Client: My target is a zinc finger CGNR domain-containing protein from Nesterenkonia: MENWLFIGGFASLDLVNTKRDRWSATPRETLTTPASITRWADAQGFGPHAFCAGDRELEEVRQFREALYALVMSPKGPARSVDIDLINQHACSLPGALLQKAPREQGGVVTRPAVGSVSNLLTVLAHEFIWMVGEYGTGKVKECEHERCGLVFVDASRGMKRRWCSMRRCGNRAKVQRHAQKGQPAQIQE

My starting nanobody is: QVQLVESGGGLVQPGGSLRLSCAASGFTFSNYLMNWYRQVPGQGLEWVTSIGSRGYIRYADSVKGRFTVSRDNPKSTVSLQMNSLKPEDTGVYYCMAWELHPSFPIHWGQGTQVTVSS

Backbone model:
């Protein structure tokens, strides 16, 4: 199990956090195979095994992830046009992913988008990211203050006071608990 | 039970105005991106406008300057003021609610007919 943490406040930031230990000289890639993409999407809540991915899609997802990271964590100078263009390219396909055969033709309730490909996944994430930036600005995106963490999240708290990816995870690490960083994603929603 | 109920459609002459309303229930309205889509005769479903939970707004180029979207979170409603209506605005208008995090649920209303005809 890749032990992904879903603490970013948005799925696009949770994707950014699939590259772990960004603070170190040897960051850890958790999207190691094409199947990792499908498992991550399932764990995020897009439904069980909605699609298959190949090596090209794996590289595409990694490139998209790093474009998101650069856009939220690059505080100096203008954002790179290549990163902006990549995000906008995926967002131009919406609402195609949202307009797939929803039960609406029968008057029923639609509960989740039908994410049937890596392309659909990236479209949903690009739109979420654009709306997150429009609603919060990139200035509300922070990196966890624990020196050995590197996870990013939206700080929606009053006064921008949130310091940690979660109090339960990195607040507790101040108590010299060196290996207890995995296995508790539900506690992050505090 | 989740419900989205559109109202305010009708027949109007070109250049006229209509105000659509969408009443929502059964979910935490303030967490949702609210959207208007339309089904234009002979075409697929077309995005019209979206309004975020904190008030960020986008419009399709075809309606920019003529349509105004707004929301009232305490009343769980979203509205679409449509001015300077054209025959090409004819269609069934759907309210759609999309929670962007964590699970991305989507809910559609049943639609309200707008007909712009001379």
């Amino acid at each position: 199990m890749e032990n992904w943490l879903f603490i970013g406040g948005f799925a696009s930031l949770d994707l950014v956090n699939t590259k772990r230990d960004r603070w170190s000289a040897t960051p850890r890639e958790t999207l190691t195979t094409p199947a990792s993409i499908t498992r991550w999407a399932d764990a995020q809540g897009f439904g069980p095994h909605a699609f298959c991915a190949g090596d090209r899609e794996l590289e595409e997802v990694r490139q998209f992830r790093e474009a998101l990271y650069a856009l939220v964590m690059s505080p100096k100078g203008p954002a790179r046009s290549v990163d902006i263009d990549l995000i906008n390219q995926h967002a131009c396909s919406l609402p195609g992913a949202l307009l797939q055969k929803a039960p609406r033709e029968q008057g029923g309730v639609v509960t989740r988008p039908a994410v049937g490909s890596v392309s659909n996944l990236l479209t949903v994430l690009a739109h979420e990211f654009i709306w997150m930036v429009g609603e919060y600005g990139t200035g509300k995106v922070k990196e966890c203050e624990h020196e050995r963490c590197g996870l990013v999240f939206v700080d929606a708290s009053r006064g921008m006071k949130r310091r940690w990816c979660s109090m339960r995870r990195c607040g507790n690490r101040a108590k010299v608990q060196r290996h207890a960083q995995k296995g508790q994603p539900a506690q992050i929603q505090e | 039970q989740v419900q989205l109920v559109e109202s305010g459609g009708g027949l109007v002459q070109p250049g006229g105005s209509l105000r659509l309303s969408c009443a929502a229930s059964g979910f935490t309205f303030s967490n949702y991106l609210m959207n208007w889509y339309r089904q234009v005769p002979g075409q697929g479903l077309e995005w019209v406008t979206s309004i975020g939970s904190r008030g960020y707004i986008r419009y399709a180029d075809s309606v920019k300057g003529r349509f105004t979207v707004s929301r009232d979170n305490p009343k769980s409603t979203v509205s679409l003021q449509m001015n300077s209506l054209k025959p090409e605005d004819t269609g069934v208008y759907y309210c759609m609610a999309w929670e962007l995090h964590p699970s991305f649920p989507i809910h559609w209303g049943q639609g309200t007919q707008v007909t712009v005809s001379s």

How does it sit?

Consultant: All structures and outcomes here are computed, with no measurements behind them. Numbering is sequential along each chain, without an antibody scheme.

Binder L33, S50, Y56, R58 and L100 surround target W131, while CDR2 residues 53 to 56 hydrogen-bond to target E135. In CDR3, F104 lies against target A11, F46, P113, V124 and E128, and I106 pairs backbones with target T111. Framework Y37, L45 and W108 cover target L99.

Client: Is S53→G/Y56→R/I106→Y expected to enhance or reduce affinity?

Consultant: It is expected to reduce it, so the starting design stays. Glycine removes the hydroxyl that bonds to target E135, and the other mutations alter side chains touching target W131 and P113. No reliable pose emerges, so the cause is unclear.

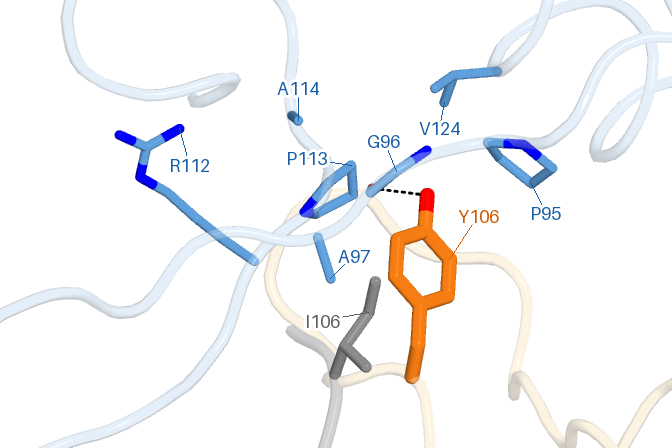
I106→Y near target R112, P113 and V124, with the old side chain gray, the new orange and the target blue. In every panel, a dashed line is a polar contact in that particular model; the text follows the consensus of the predictions, so the two can differ.

Client: Does L100→F/P102→A/F104→G improve binding, or is it a liability?

Consultant: It improves predicted binding and is carried forward. In CDR3, position 100 trades target W131 for F10 and E135. G104 gives up most of the old ring's contacts, while A102 takes over target F46 and E128. Unlike proline, alanine has a backbone NH, which may explain its new hydrogen bond to E128.

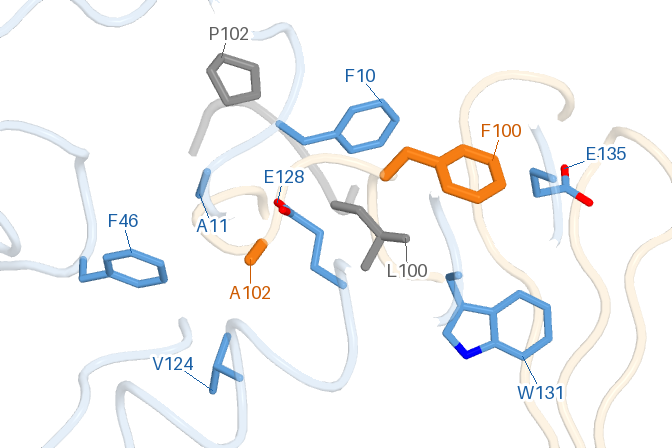
L100→F and P102→A with target F10, F46, E128 and E135.

Client: Does I57→V/M96→Q/F100→Y retain, exceed or fall short of the binding of the best design so far?

Consultant: It is predicted to fall far short, with no dependable pose. Binder I57 and M96 only graze the target. A hydroxyl at 100 may fit poorly beside target F10, or glutamine at 96 may unsettle CDR3.

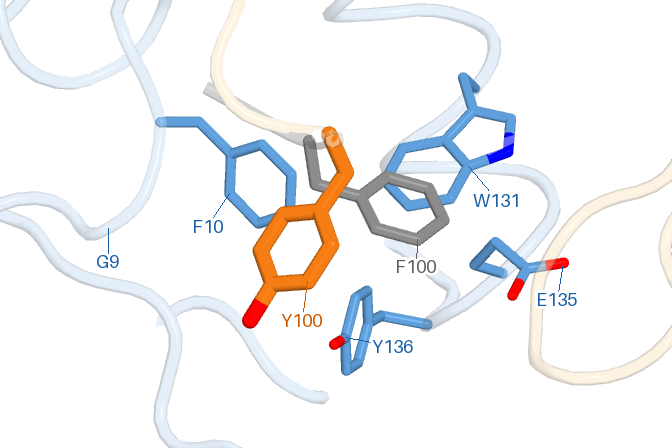
F100→Y with target F10, W131 and E135.

Client: How would you categorise S30→D/A102→P/I106→Q?

Consultant: As strongly affinity-reducing in the prediction, which leaves its placement uncertain. Binder S30 has no lasting contact to lose. Proline would remove the backbone NH near target E128, and glutamine puts a polar group where isoleucine meets target P113.

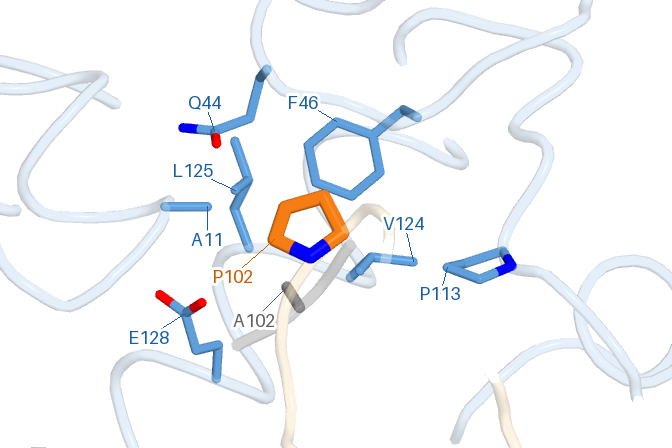
A102→P, overlaid on the earlier pose, with target F46, V124 and E128.

Client: Should S50→A/R58→H be considered a downgrade?

Consultant: Yes, a large predicted downgrade. Both CDR2 positions let go of target W131, and H58 bonds to target N88 instead. The binder shifts, losing its S53 backbone bond to target E135. Packing around W131 may help hold it in place.

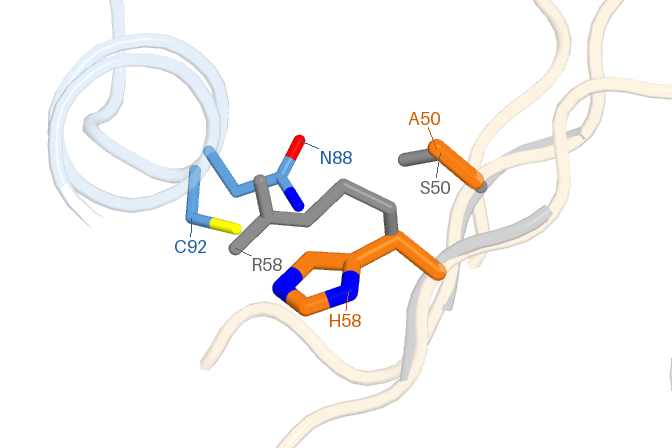
R58→H and S50→A with target N88 and C92, the old binder overlaid on the new pose.

Client: Is L33→V/I57→K/R58→I expected to raise or lower affinity?

Consultant: It is expected to lower it. Binder V33 and I58 still touch target W131, but target E135 loses a backbone bond from binder G55 and packing from Y56, so the harm may be indirect.

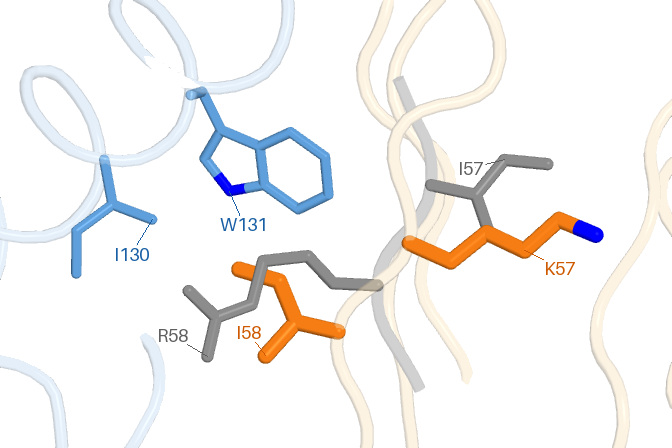
R58→I and I57→K with target I130 and W131.

Client: Does Y56→D/S103→M help binding, or is it a liability?

Consultant: It's a major predicted liability, without a trustworthy pose. Aspartate replaces a ring lying on target W131 with a negative charge near target E135. Methionine may crowd the spot where serine bonds to target Q44's backbone.

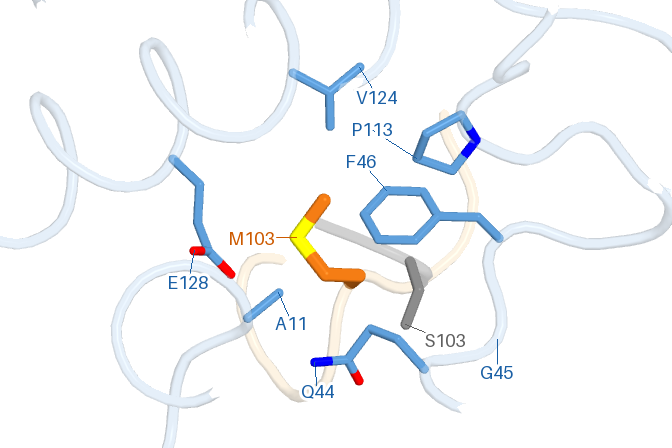
S103→M with target Q44, G45 and F46.

Client: Does R54→Y/F100→L match, exceed or trail the best design so far?

Consultant: It trails far behind in predicted binding and cannot be placed with confidence. It removes both a positive side chain beside target E135 and the ring against target F10; either could matter.

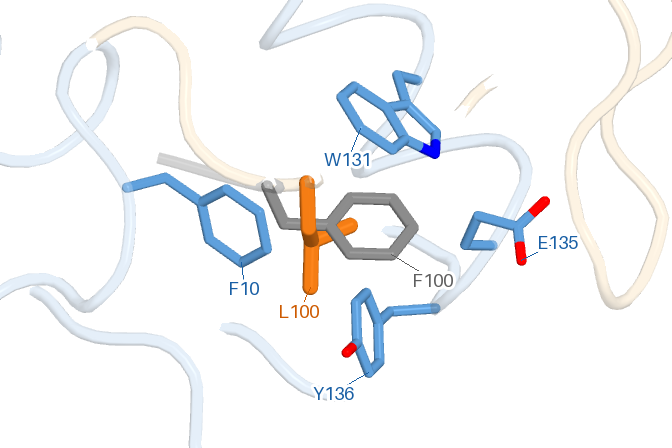
F100→L with target F10, W131 and E135.

Client: Which category fits Y56→F/A102→P/G104→F: enhancing, reducing or neutral?

Consultant: Strongly reducing, as modelled, with no settled pose. Position 56 loses its hydroxyl, and proline again threatens the bond to target E128. The starting design accommodates P102 and F104, so their effect may depend on neighbouring residues.

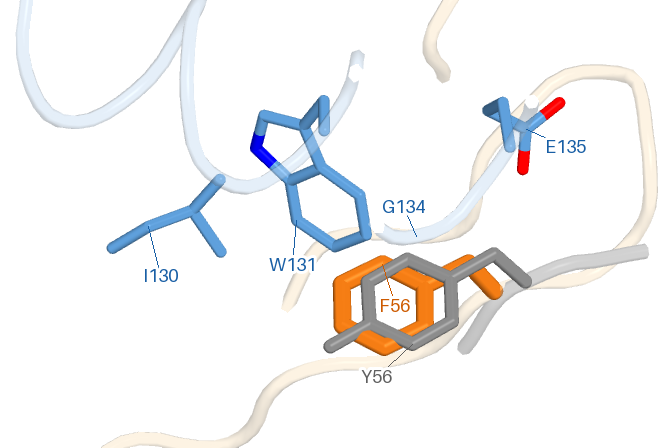
Y56→F with target W131, G134 and E135.

Client: Would H101→R/I106→Y count as a downgrade?

Consultant: No, a predicted upgrade, and both mutations are kept. Binder R101 touches only target F10, dropping A11 and Q44. Binder Y106 keeps the backbone pairing with target T111 and spreads over target L94, L99, R112 and P113. Its broad ring plausibly covers this largely nonpolar patch better, though the same mutation appears in an earlier losing design.

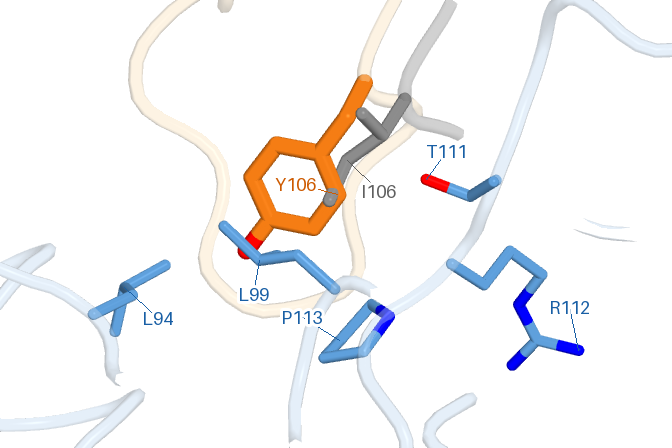
I106→Y with target L94, L99, T111, R112 and P113.

Client: Should I expect N31→D/Y56→R/R58→L to enhance or reduce affinity?

Consultant: It is expected to do neither, and isn't kept. Position 31 stays out of steady contact. Binder R56 adds a bond to target I130's backbone, while L58 keeps target W131 but loses C92, perhaps an even trade.

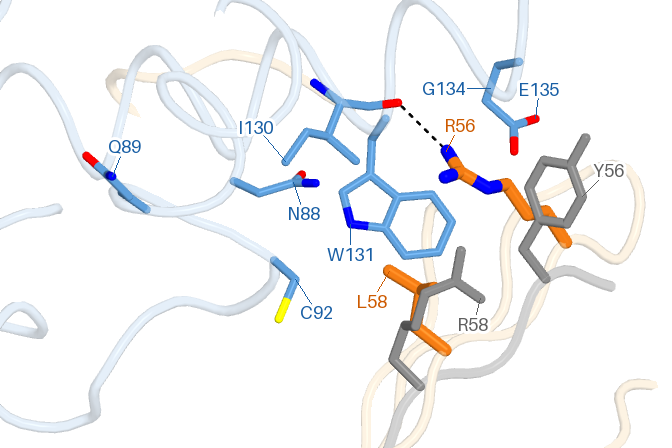
Y56→R and R58→L with target C92, I130 and W131.

Client: Is R54→F/F100→L/Y106→Q an improvement or a liability?

Consultant: A severe liability for predicted binding, yielding no convincing pose. The rings touching target W131 and L99 at positions 100 and 106 both go, as does the arginine beside target E135. Lost aromatic packing is a plausible cause.

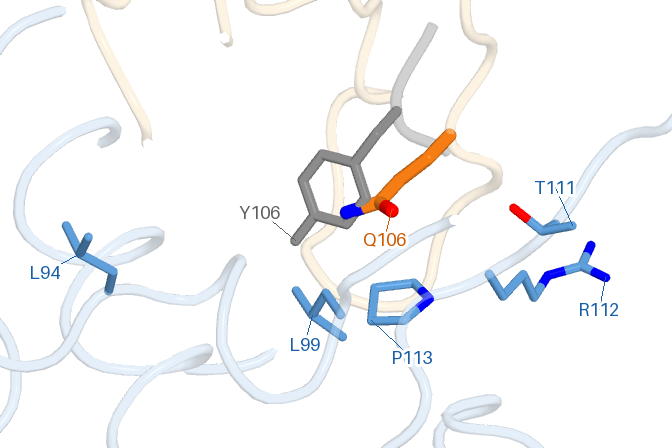
Y106→Q with target L94, L99 and P113.

Client: Does L33→V/Y56→R retain, exceed or fall short of the binding of the best design so far?

Consultant: It is predicted to exceed it, and is carried forward. Both positions stay on target W131, R56 donates a hydrogen bond to target I130's backbone, and binder F100 gains target M132 and Y136. The smaller valine in CDR1 may let that ring settle in, but each mutation also appears in designs that bring no gain, so neither earns sole credit.

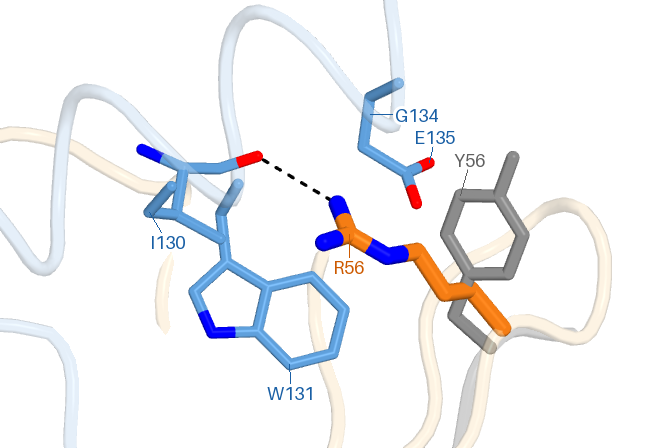
Y56→R with target I130, W131 and G134.

Client: How would you classify S103→V/P105→S/Y106→H?

Consultant: As sharply reducing predicted affinity, with the pose unresolved. The replaced CDR3 residues rest on target F46, R112 and the patch around L99. Histidine may cover that patch less well, and losing proline may loosen the loop.

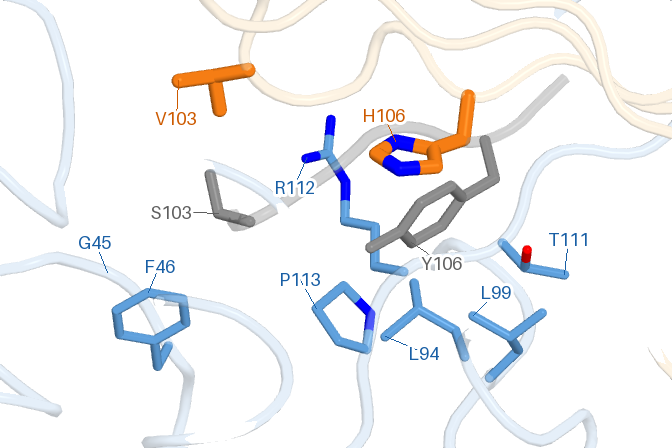
Y106→H and S103→V, overlaid on the earlier pose, with target F46, L99 and R112.

Client: Is S53→G/I57→K/R58→L a downgrade from the best design so far?

Consultant: No, it is predicted to be essentially a lateral move, and isn't adopted. Binder G53 keeps the backbone bond to target E135, K57 makes no stable contact, and L58 still meets target W131. The lost side-chain bonds to target E135 and A91 seem dispensable here, though new framework contacts with target P103 may compensate.

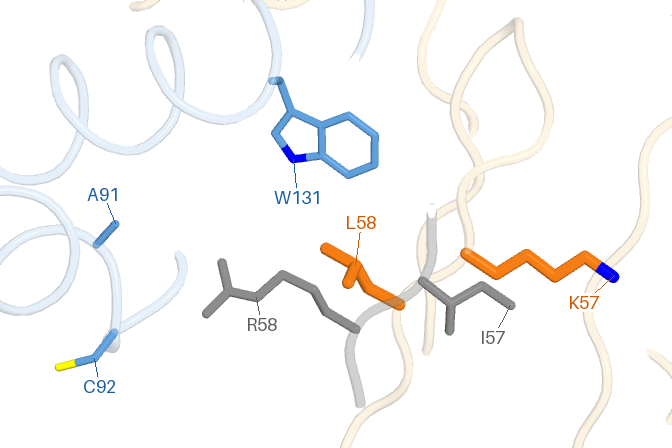
R58→L and I57→K with target A91, C92 and W131.

Client: Which design is best overall?

Consultant: The one carrying L33→V/Y56→R/L100→F/H101→R/P102→A/F104→G/I106→Y, which has a confidently modelled interface and far better predicted binding than the start: QVQLVESGGGLVQPGGSLRLSCAASGFTFSNYVMNWYRQVPGQGLEWVTSIGSRGRIRYADSVKGRFTVSRDNPKSTVSLQMNSLKPEDTGVYYCMAWEFRASGPYHWGQGTQVTVSS

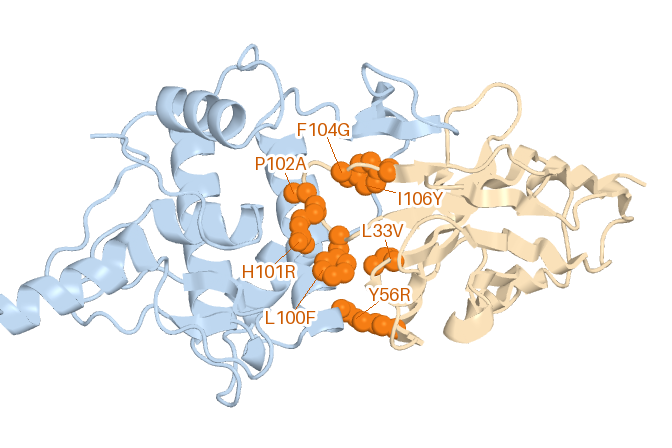
The final complex, with the target pale blue, the binder pale orange and the mutated side chains as orange spheres.

Client: What does this target want from a binder?

Consultant: The predictions favor enclosing target W131 with binder V33, S50, R56, R58, W98 and F100, while the CDR2 backbone bonds to target E135. In CDR3 they favor phenylalanine at 100, small residues at 102 to 104 with a backbone NH available for target E128, and tyrosine at 106. Binder Y106 and W108 pair backbones with the target strand at T111 and V109.

Binder positions 31, 53 and 57 appear tolerant, and 58 accepts leucine, which preserves contact with target W131. The predictions disfavor losing that contact, as well as aspartate at 56, leucine or tyrosine at 100, proline at 102, bulkier residues at 103, and glutamine or histidine at 106. These mutations all come in combinations, so each individual preference remains an inference.